The target is a Ubiquitin Mut7-C domain-containing protein from Geobacteraceae, and the sequence shown may be just one domain of it. Its binding site spans strands, loops, helix residues and the C-terminal tail.

Target sequence: MIEVTVNLLATFRTDRFKEEQQHVPEGTTVGSMVSAFGICEKEVGMALVNGRHAPMAHPLSHGDVLHLAPWIAGG

Starting antibody Fv: VH: EVQLVESGGGLVQPGGSLRLSCAASGFTSDDSYDHWVRQAPGKGLEWVASINTNNGGTSYADSVKGRFTISADTSKNTAYLQMNSLRAEDTAVYYCARMEKGGRFYWGQGTLVTVSS VL: DIQMTQSPSSLSASVGDRVTITCRASQSIDIFLAWYQQKPGKAPKLLIYSATSLQSGVPSRFSGSRSGTDFTLTISSLQPEDFATYYCQQYFTLPLTFGQGTKVEIK

Predicted structure:
């Protein structure tokens, strides 16, 4: 199991959370996290791992910080 | 490798129309949020319009609402800006800028629009 | 709308100097801030995205930092090719808004 801190922005927070630590299996990807939260991948405008762009297939590592936002976060 | 190329700029009289194109190539994803940003001679950068190519949602600066229309043809990987009822204050270099996932912006070279009698 | 207040509007520095440019957002924009370099007759070139992330191919003398709604671009050792105007830009919400620019001139 690895620990990842997830920050959700804007409408992604609705009925979810702002920031949570997630305990997930090794090999978990950005895309599998997005799917687990019930977010459609096409709605994701920003997926940042430790402040850097990451594709949906990007594998997560222990201690990663993931930011997920719609294409325009504010609103 | 990735490239955005604007075209369609030129000299036009007030009240006239122009259609700008932004052709994209070399991008590996068809997901984007495309923007037009303009820069008047000697001035800073001003956002004009945006389109979310995934859902077709559009937004416009107040200064261009009702006169400009942004669109996209994803099969041609091209965004458009239809500019009607042009005014002298619309004179600028028009850049297309593509926002990819992760917030990285790619810019074209710009196309000059001059609105003058 | 989110206003980006950039300072200074211009500066002069010598090759090798450390240069610092600041932007303040009128409200929270989280990390969604970019820094651009623009030379005359050219399109803006992305230097920094997500407030602190260096774009590929950009020299490591460029760095970005964030403290709340205050953002800083630093050039650790100014080079002759760094003569340009620099802009910050928020992409947290529409309209996209830009700082008014900082013109960097070499003494």
């Amino acid at each position: 199991m690895i620990e990842v801190t997830v920050n959700l922005l804007a409408t992604f927070r609705t009925d979810r959370f702002k920031e949570e630590q997630q305990h997930v299996p090794e090999g978990t990807t950005v895309g599998s996290m997005v799917s687990a939260f019930g977010i459609c991948e096409k709605e994701v405008g920003m997926a940042l791992v430790n402040g850097r762009h990451a594709p949906m297939a990007h594998p997560l590592s222990h201690g990663d910080v993931l930011h997920l936002a719609p294409w325009i976060a504010g609103g | 490798e990735v490239q955005l190329v604007e075209s369609g700029g030129g000299l036009v009289q007030p009240g006239g129309s122009l259609r700008l194109s932004c052709a994209a190539s070399g991008f590996t994803s068809d997901d984007s949020y495309d923007h037009w940003v303009r820069q008047a001679p000697g001035k800073g950068l001003e956002w004009v319009a945006s389109i979310n190519t995934n859902n077709g949602g559009t937004s416009y600066a107040d200064s261009v609402k009702g006169r400009f229309t942004i669109s996209a043809d994803t099969s041609k990987n091209t965004a458009y800006l239809q500019m009607n009822s042009l005014r002298a204050e619309d004179t600028a270099v028009y850049y297309c800028a593509r926002m990819e996932k992760g917030g990285r912006f790619y810019w074209g070279q710009g196309t000059l629009v001059t609105v003058s009698s | 709308d989110i206003q980006m207040t950039q300072s200074p509007s211009s500066l002069s520095a010598s090759v090798g100097d450390r240069v610092t440019i600041t932007c303040r957002a009128s409200q929270s924009i989280d990390i969604f801030l970019a820094w651009y370099q623009q030379k005359p007759g050219k399109a803006p070139k992305l230097l920094i995205y997500s407030a602190t992330s260096l774009q590929s191919g950009v020299p490591s003398r460029f760095s970005g930092s964030r403290s709340g709604t205050d953002f800083t671009l630093t050039i650790s050792s100014l080079q002759p090719e760094d003569f340009a105007t620099y802009y910050c830009q928020q992409y947290f919400t529409l309209p996209l808004t830009f700082g008014q620019g900082t013109k960097v001139e070499i003494k």

Binder residues carry H: for the heavy chain or L: for the light chain, while target residues have no prefix. Numbering runs sequentially along each chain. All structures and binding effects come from computer models of the interface and are not measurements.

At the start, H:Y33 and H:M99 lie against W71, and H:D31 forms a salt bridge with K42. In CDR-H3, H:K101 and H:G102 hydrogen-bond to the target backbone around G45. The light chain covers the hydrophobic L9 and M46, and L:F92 pairs its backbone with A73 and G74 in the tail.

What happens with H:S32M and H:K101W? Computed binding goes down relative to the start. H:S32 only grazes W71, but the H:K101 side chain hydrogen-bonds to the backbone of E41 and V44, a job that a rigid indole may do poorly. The mutant has no reliable pose, so its new contacts are unknown.

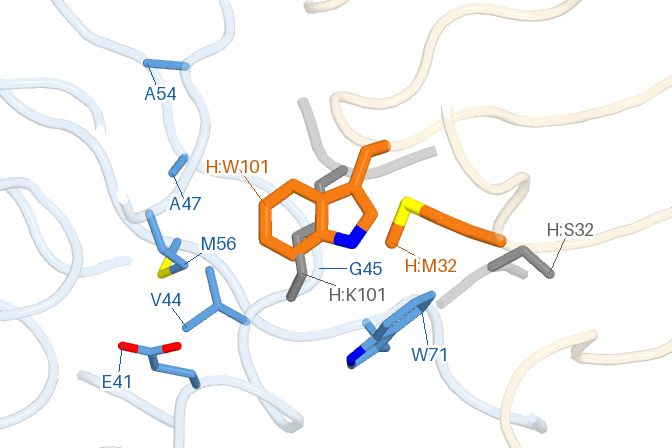
H:K101W and H:S32M near E41, V44 and W71, with old side chains gray, new ones orange and target residues blue. Only one of the repeated predictions is pictured each time, with dashes for its possible hydrogen bonds; the text counts only contacts that most of the models share.

How do H:M99I and L:L54W fare? Predicted affinity is lower. H:M99 rests against W71, where a branched isoleucine may fit less easily, while L:L54 has no lasting target contact. The model cannot place this mutant with confidence, and either change could be responsible.

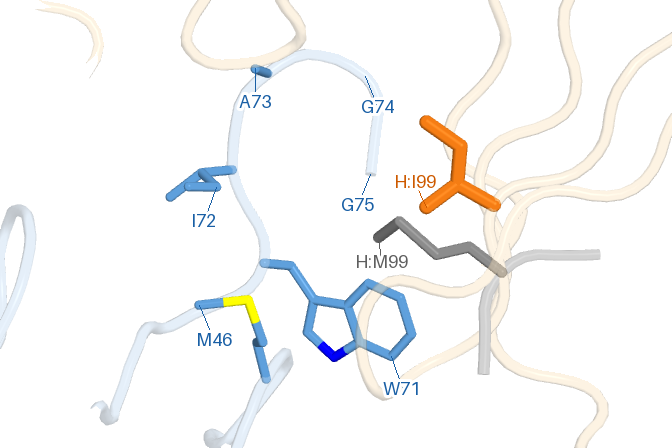
H:M99I beside M46, W71 and I72.

What do H:M99Q, H:G102N and L:F92E do together? Predicted binding is reduced, and the pose is uncertain. The original residues touch W71, G45 and the tail, respectively. Three new polar side chains may be costly to bury, though their effects cannot be separated.

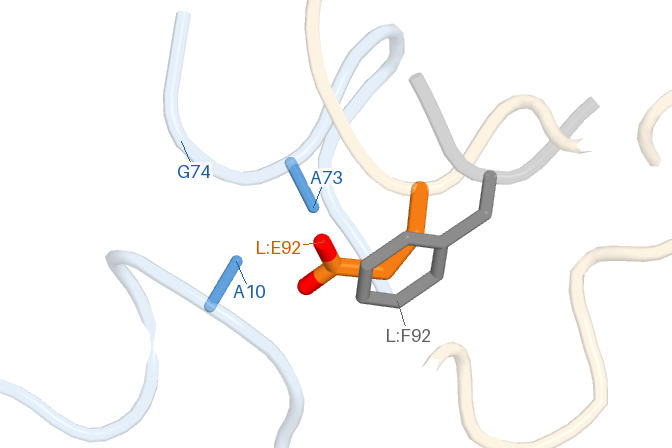
L:F92E near A10, A73 and G74.

What follows from H:N54L and L:Y49E? This mutant scores below the running best. H:N54 only brushes K42 and W71, and the framework residue L:Y49 sits loosely by G51, R52 and H53. With no dependable new pose, these faint contacts do not explain the drop.

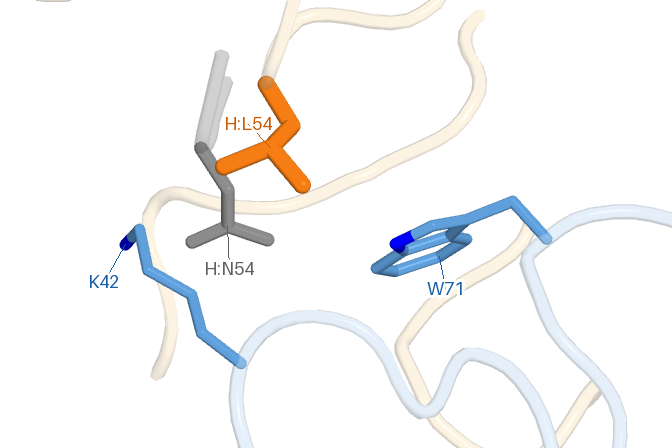
H:N54L beside K42 and W71.

How does the design respond to H:K101R, H:R104P and L:F92I? Computed binding goes down, with no clear docking arrangement. Arginine preserves the charge of H:K101 but alters its hydrogen-bonding geometry. Proline removes the side chain lying against H53, and isoleucine puts a branch beside the backbone that pairs with the tail. Any of these might matter.

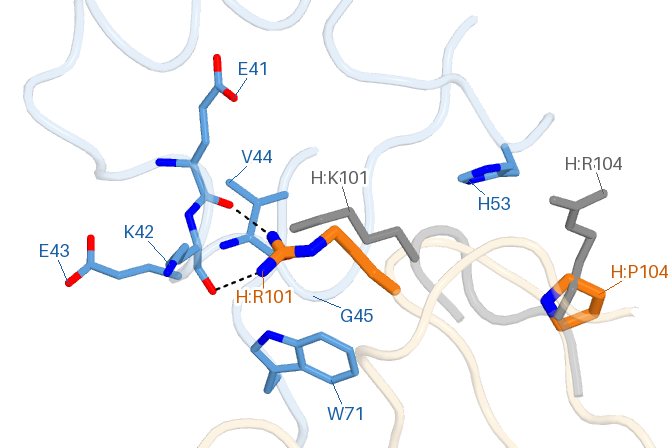
H:K101R and H:R104P near E41, V44 and H53.

What about H:M99I, H:E100I and H:K101Y, all in CDR-H3? The set is expected to reduce affinity. This stretch faces G45 and W71, although H:E100 scarcely reaches them. Replacing two charged residues and adding branched side chains may reshape the loop, but no trustworthy pose is available to confirm it.

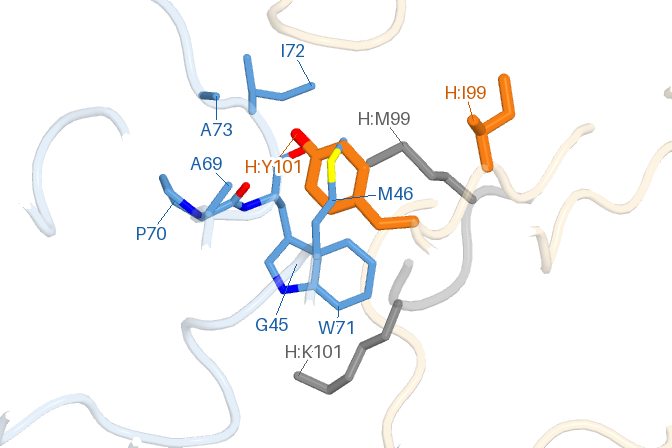
H:K101Y and H:M99I laid onto the earlier design's pose, near G45 and W71.

Where do H:R104E and L:F92Y leave the design? Predicted binding is essentially unchanged, so the start remains the running best. Glutamate gives up the contact with H53, and tyrosine stays against the tail, keeping the backbone bond to A73 but not G74. Elsewhere, L:D30 gains a salt bridge with R13, L:F32 reaches A69, and L:I31 replaces L:Y91 against M46. Gains and losses may cancel.

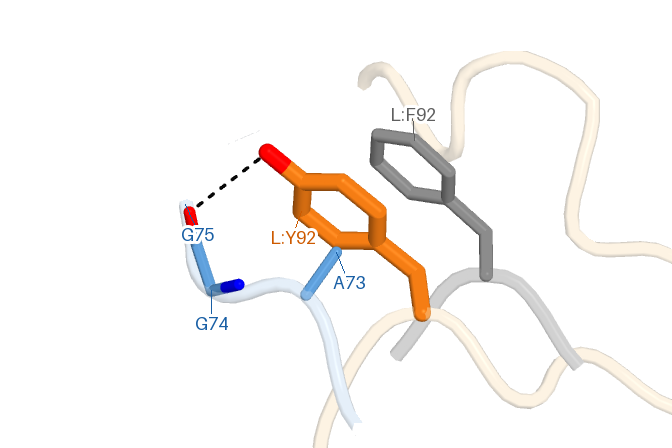
L:F92Y alongside A73, G74 and G75.

What is the effect of L:I31K, L:F32L and L:F92L? Predicted affinity is lower, and the binding mode is unresolved. Aromatic rings that covered L9, M46 and the tail become smaller leucines, while a charge arrives near L48 and H67. Both moves plausibly suit this largely hydrophobic surface poorly.

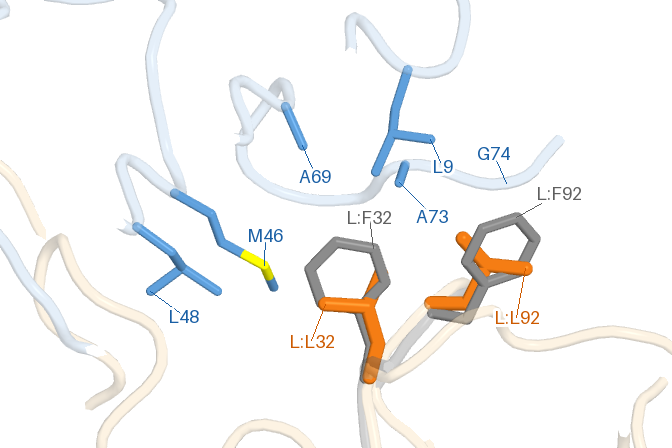
L:F92L and L:F32L laid onto the earlier design's pose, near L9, M46 and A73.

How do L:Y91P and L:T93F compare? They score below the running best. L:Y91 touches M46 and L:T93 touches G74, flanking the residue that pairs with the tail. Proline could distort that stretch of CDR-L3, though the mutant's placement is too uncertain to tell.

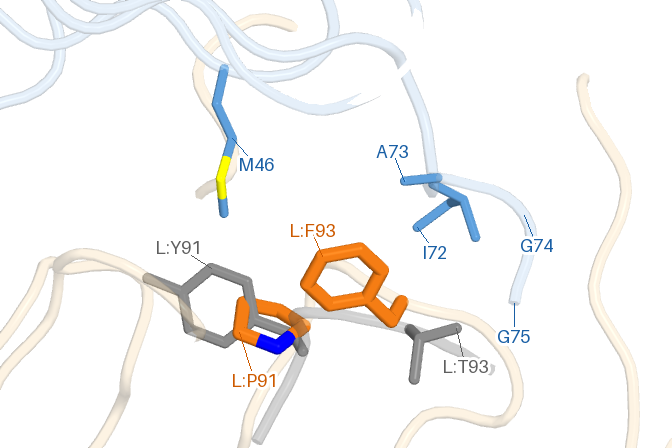
L:T93F and L:Y91P near M46, I72 and G74.

What comes of L:I31L, L:L33F and L:F92Y? Computed binding goes up sharply, and all three changes enter the new running best. Where L:I31 only skimmed L48 and H67, leucine settles against L9, M46 and H67, suggesting that its shape fits this patch. L:F33 makes no stable target contact, and L:Y92 retains the backbone bonds to the tail. H:R104 gains a hydrogen bond to H53 as H:K101 loses its own, and L:Y91 leaves M46. The leucine is a tempting explanation, but it is not tested alone.

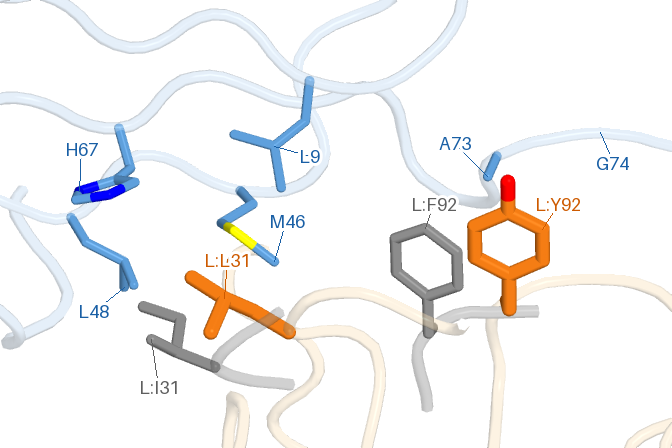
L:F92Y and L:I31L with L9, M46, H67 and A73.

What do H:D31Y, L:F32M and L:Y92W bring? Predicted binding is greatly reduced. H:Y31 trades the K42 salt bridge for a hydrogen bond to the E41 backbone. Methionine touches M46 and A69 but misses L9, I72 and A73, which the phenylalanine covered, and L:L31 slips off L9 and M46. Tryptophan keeps the tail pairing and adds A10, so thinner coverage by CDR-L1 is one plausible cause.

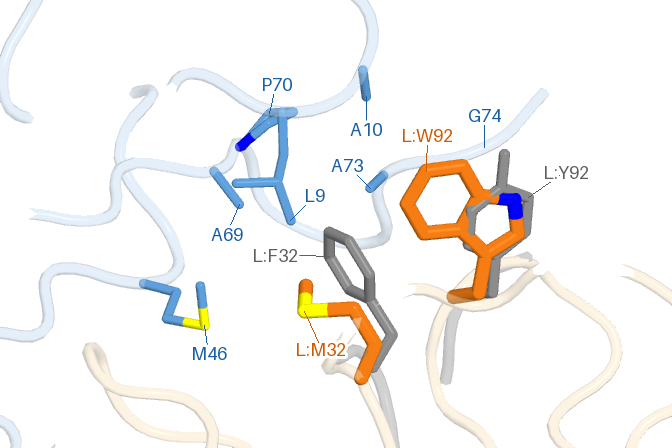
L:F32M and L:Y92W near L9, A10, M46 and A73.

How does the pair H:M99Y and L:L31Y perform? It scores far below the running best and yields no convincing pose. The methionine lies against W71, and the leucine nestles among L9, M46 and H67. Either space may be too tight for a tyrosine ring.

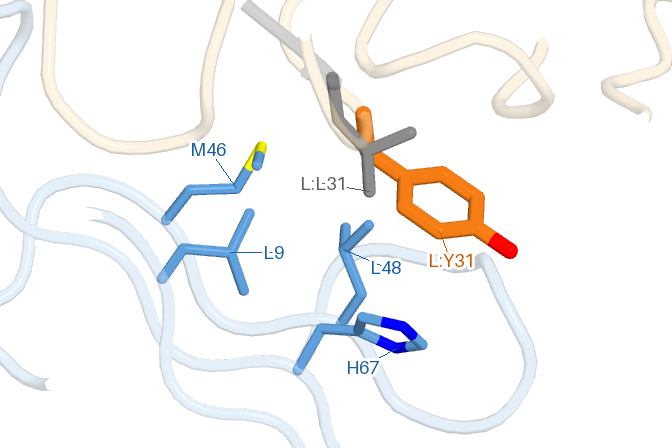
L:L31Y among L9, M46, L48 and H67.

What happens when L:S50L accompanies the reversion L:Y92F? Predicted affinity is much lower. Locally little moves: L:L50 still meets L48, and L:F92 still pairs with the tail. Across the interface, however, H:N54 loses its hold on K42 and H:R104 its hydrogen bond to H53. The contacts at the changed positions do not explain the result.

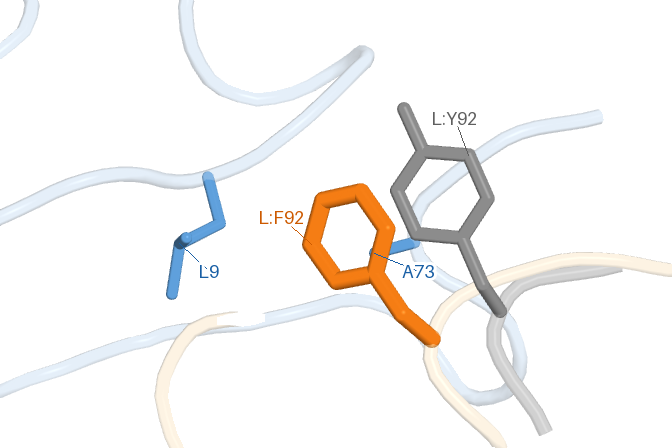
L:Y92F beside L9 and A73.

What is the result of H:D31T and L:Y49H? Computed binding goes down steeply. Threonine still touches K42 but cannot form a salt bridge. In the running best, L:Y49 lies against H53 and hydrogen-bonds to its backbone, whereas the shorter histidine merely grazes L48. Either loss may contribute, despite a new backbone bond between H:G103 and G45.

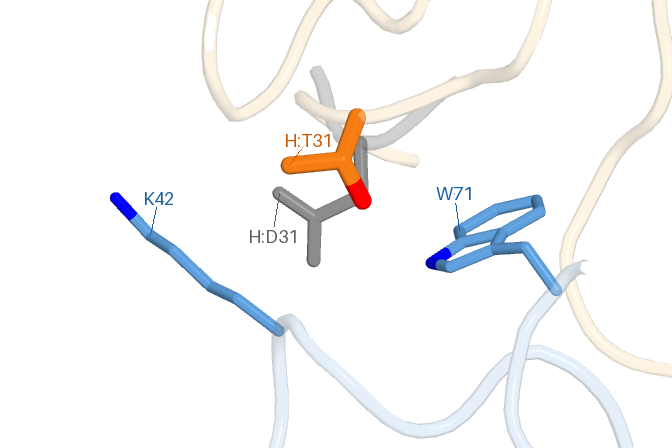
H:D31T next to K42 and W71.

Where do H:K101P and L:L94F lead? Predicted binding is improved, and both changes are carried forward. Proline gives up the lysine's hydrogen bonds to E41 and V44 and sits against H53 and W71, perhaps also stiffening the loop. Phenylalanine meets I72 as leucine did, while H:S32 gains contact with W71, H:M99 with I72 and L:F32 with A10. The H:D31 salt bridge disappears, so it seems dispensable in this setting.

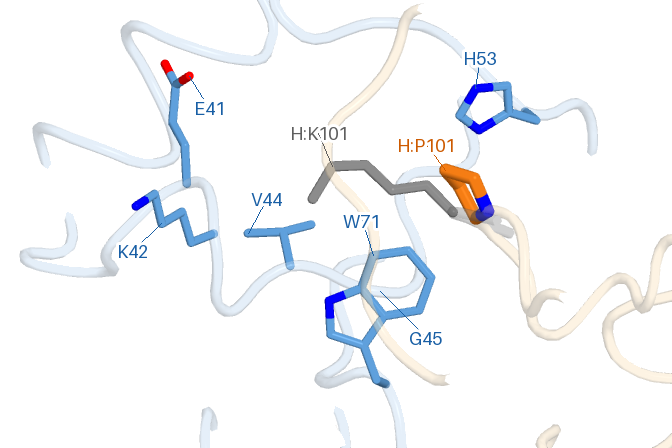
H:K101P near E41, V44, H53 and W71.

What do H:G102D and H:R104K do? They are expected to reduce affinity substantially. H:G102 bonds backbone to backbone with G45, a close approach that may leave no room for aspartate. Lysine lacks the flat guanidinium group that arginine can lay against H53. Both ideas remain inferences, since the mutant cannot be docked reliably.

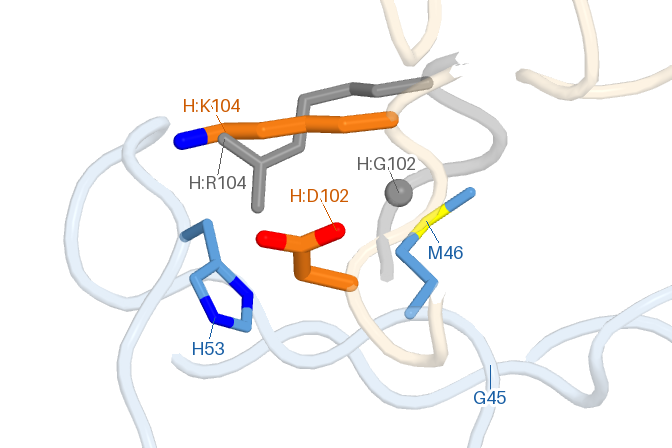
H:G102D and H:R104K laid onto the earlier design's pose, near G45, M46 and H53.

How do H:G102T, H:R104F and L:F32L turn out? Predicted affinity is far lower. Threonine loses the G45 backbone bond and touches H53, as does H:F104. The L:F32 ring spanned L9, A10, A69, P70, I72 and A73, but leucine only brushes M46 and A69. L:L31 also leaves M46, and new light-chain contacts with A10 and I72 apparently cannot compensate.

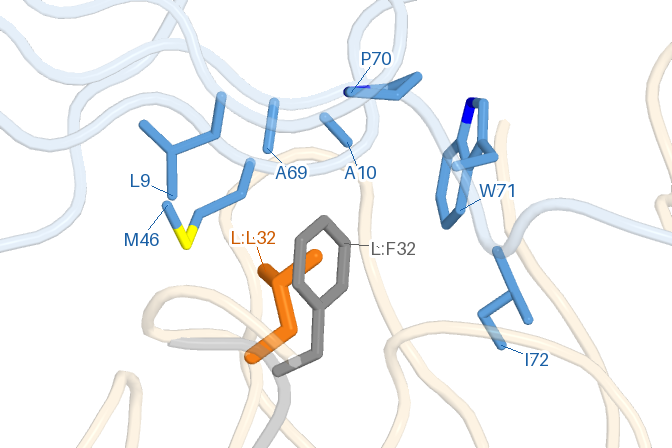
L:F32L among L9, A10, M46, A69 and I72.

What about H:M99Q with L:Y91F? This mutant scores above the running best and replaces it. Glutamine lets go of I72 but stays against W71 and adds a hydrogen bond to its backbone. L:F91, lacking the tyrosine hydroxyl, turns a glancing contact with M46 into a firm one. H:R104 also hydrogen-bonds to H53. H:M99Q appeared earlier in a mutant with reduced predicted binding, a reminder that a group's outcome does not judge each member.

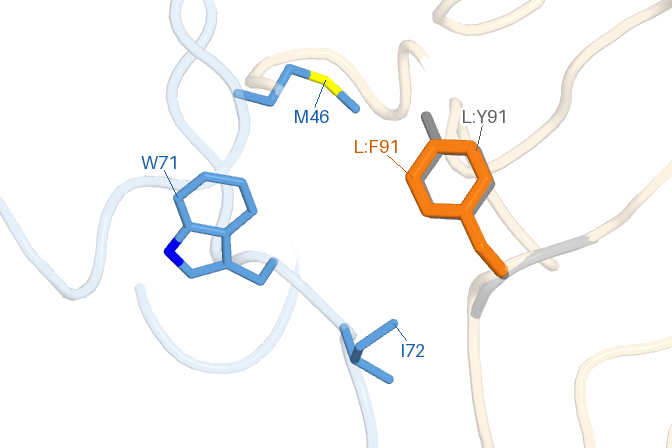
L:Y91F beside M46, W71 and I72.

The overall best design carries H:M99Q, H:K101P, L:I31L, L:L33F, L:Y91F, L:F92Y and L:L94F. Its predicted binding is far stronger than that of the start, and its interface is modelled with confidence.

Final sequence: VH: EVQLVESGGGLVQPGGSLRLSCAASGFTSDDSYDHWVRQAPGKGLEWVASINTNNGGTSYADSVKGRFTISADTSKNTAYLQMNSLRAEDTAVYYCARQEPGGRFYWGQGTLVTVSS VL: DIQMTQSPSSLSASVGDRVTITCRASQSIDLFFAWYQQKPGKAPKLLIYSATSLQSGVPSRFSGSRSGTDFTLTISSLQPEDFATYYCQQFYTFPLTFGQGTKVEIK

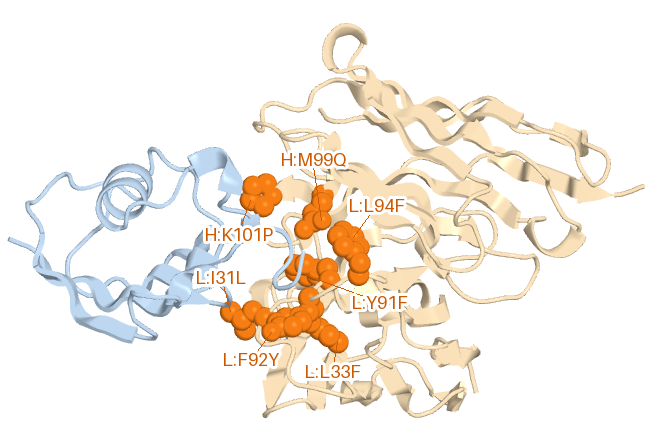
The whole final complex, with the target pale blue, the binder pale orange and side chains that differ from the start as orange spheres.

For this target, the predictions favor close hydrophobic coverage of the patch around L9, M46 and A69, with leucine at L:31 and phenylalanine at L:32 and L:91. Along the tail, they favor backbone pairing with A73 and G74 from an aromatic residue at L:92, tyrosine in the best design, and a hydrophobic side chain at L:94 against I72.

Around W71, the preferred arrangement combines H:Y33, a hydrogen-bonding glutamine at H:99 and a compact proline at H:101. Glycine at H:102 pairs with G45, while H:R104 and L:Y49 each offer H53 both a packing surface and a hydrogen bond.

The predictions argue against replacing the L:F32 ring, adding a side chain at H:102, putting lysine or tyrosine at L:31, shortening L:Y49, or placing large aromatics at H:99 or H:101. Because every mutant combines changes, these preferences are best supported as combinations, and less certain for any single position.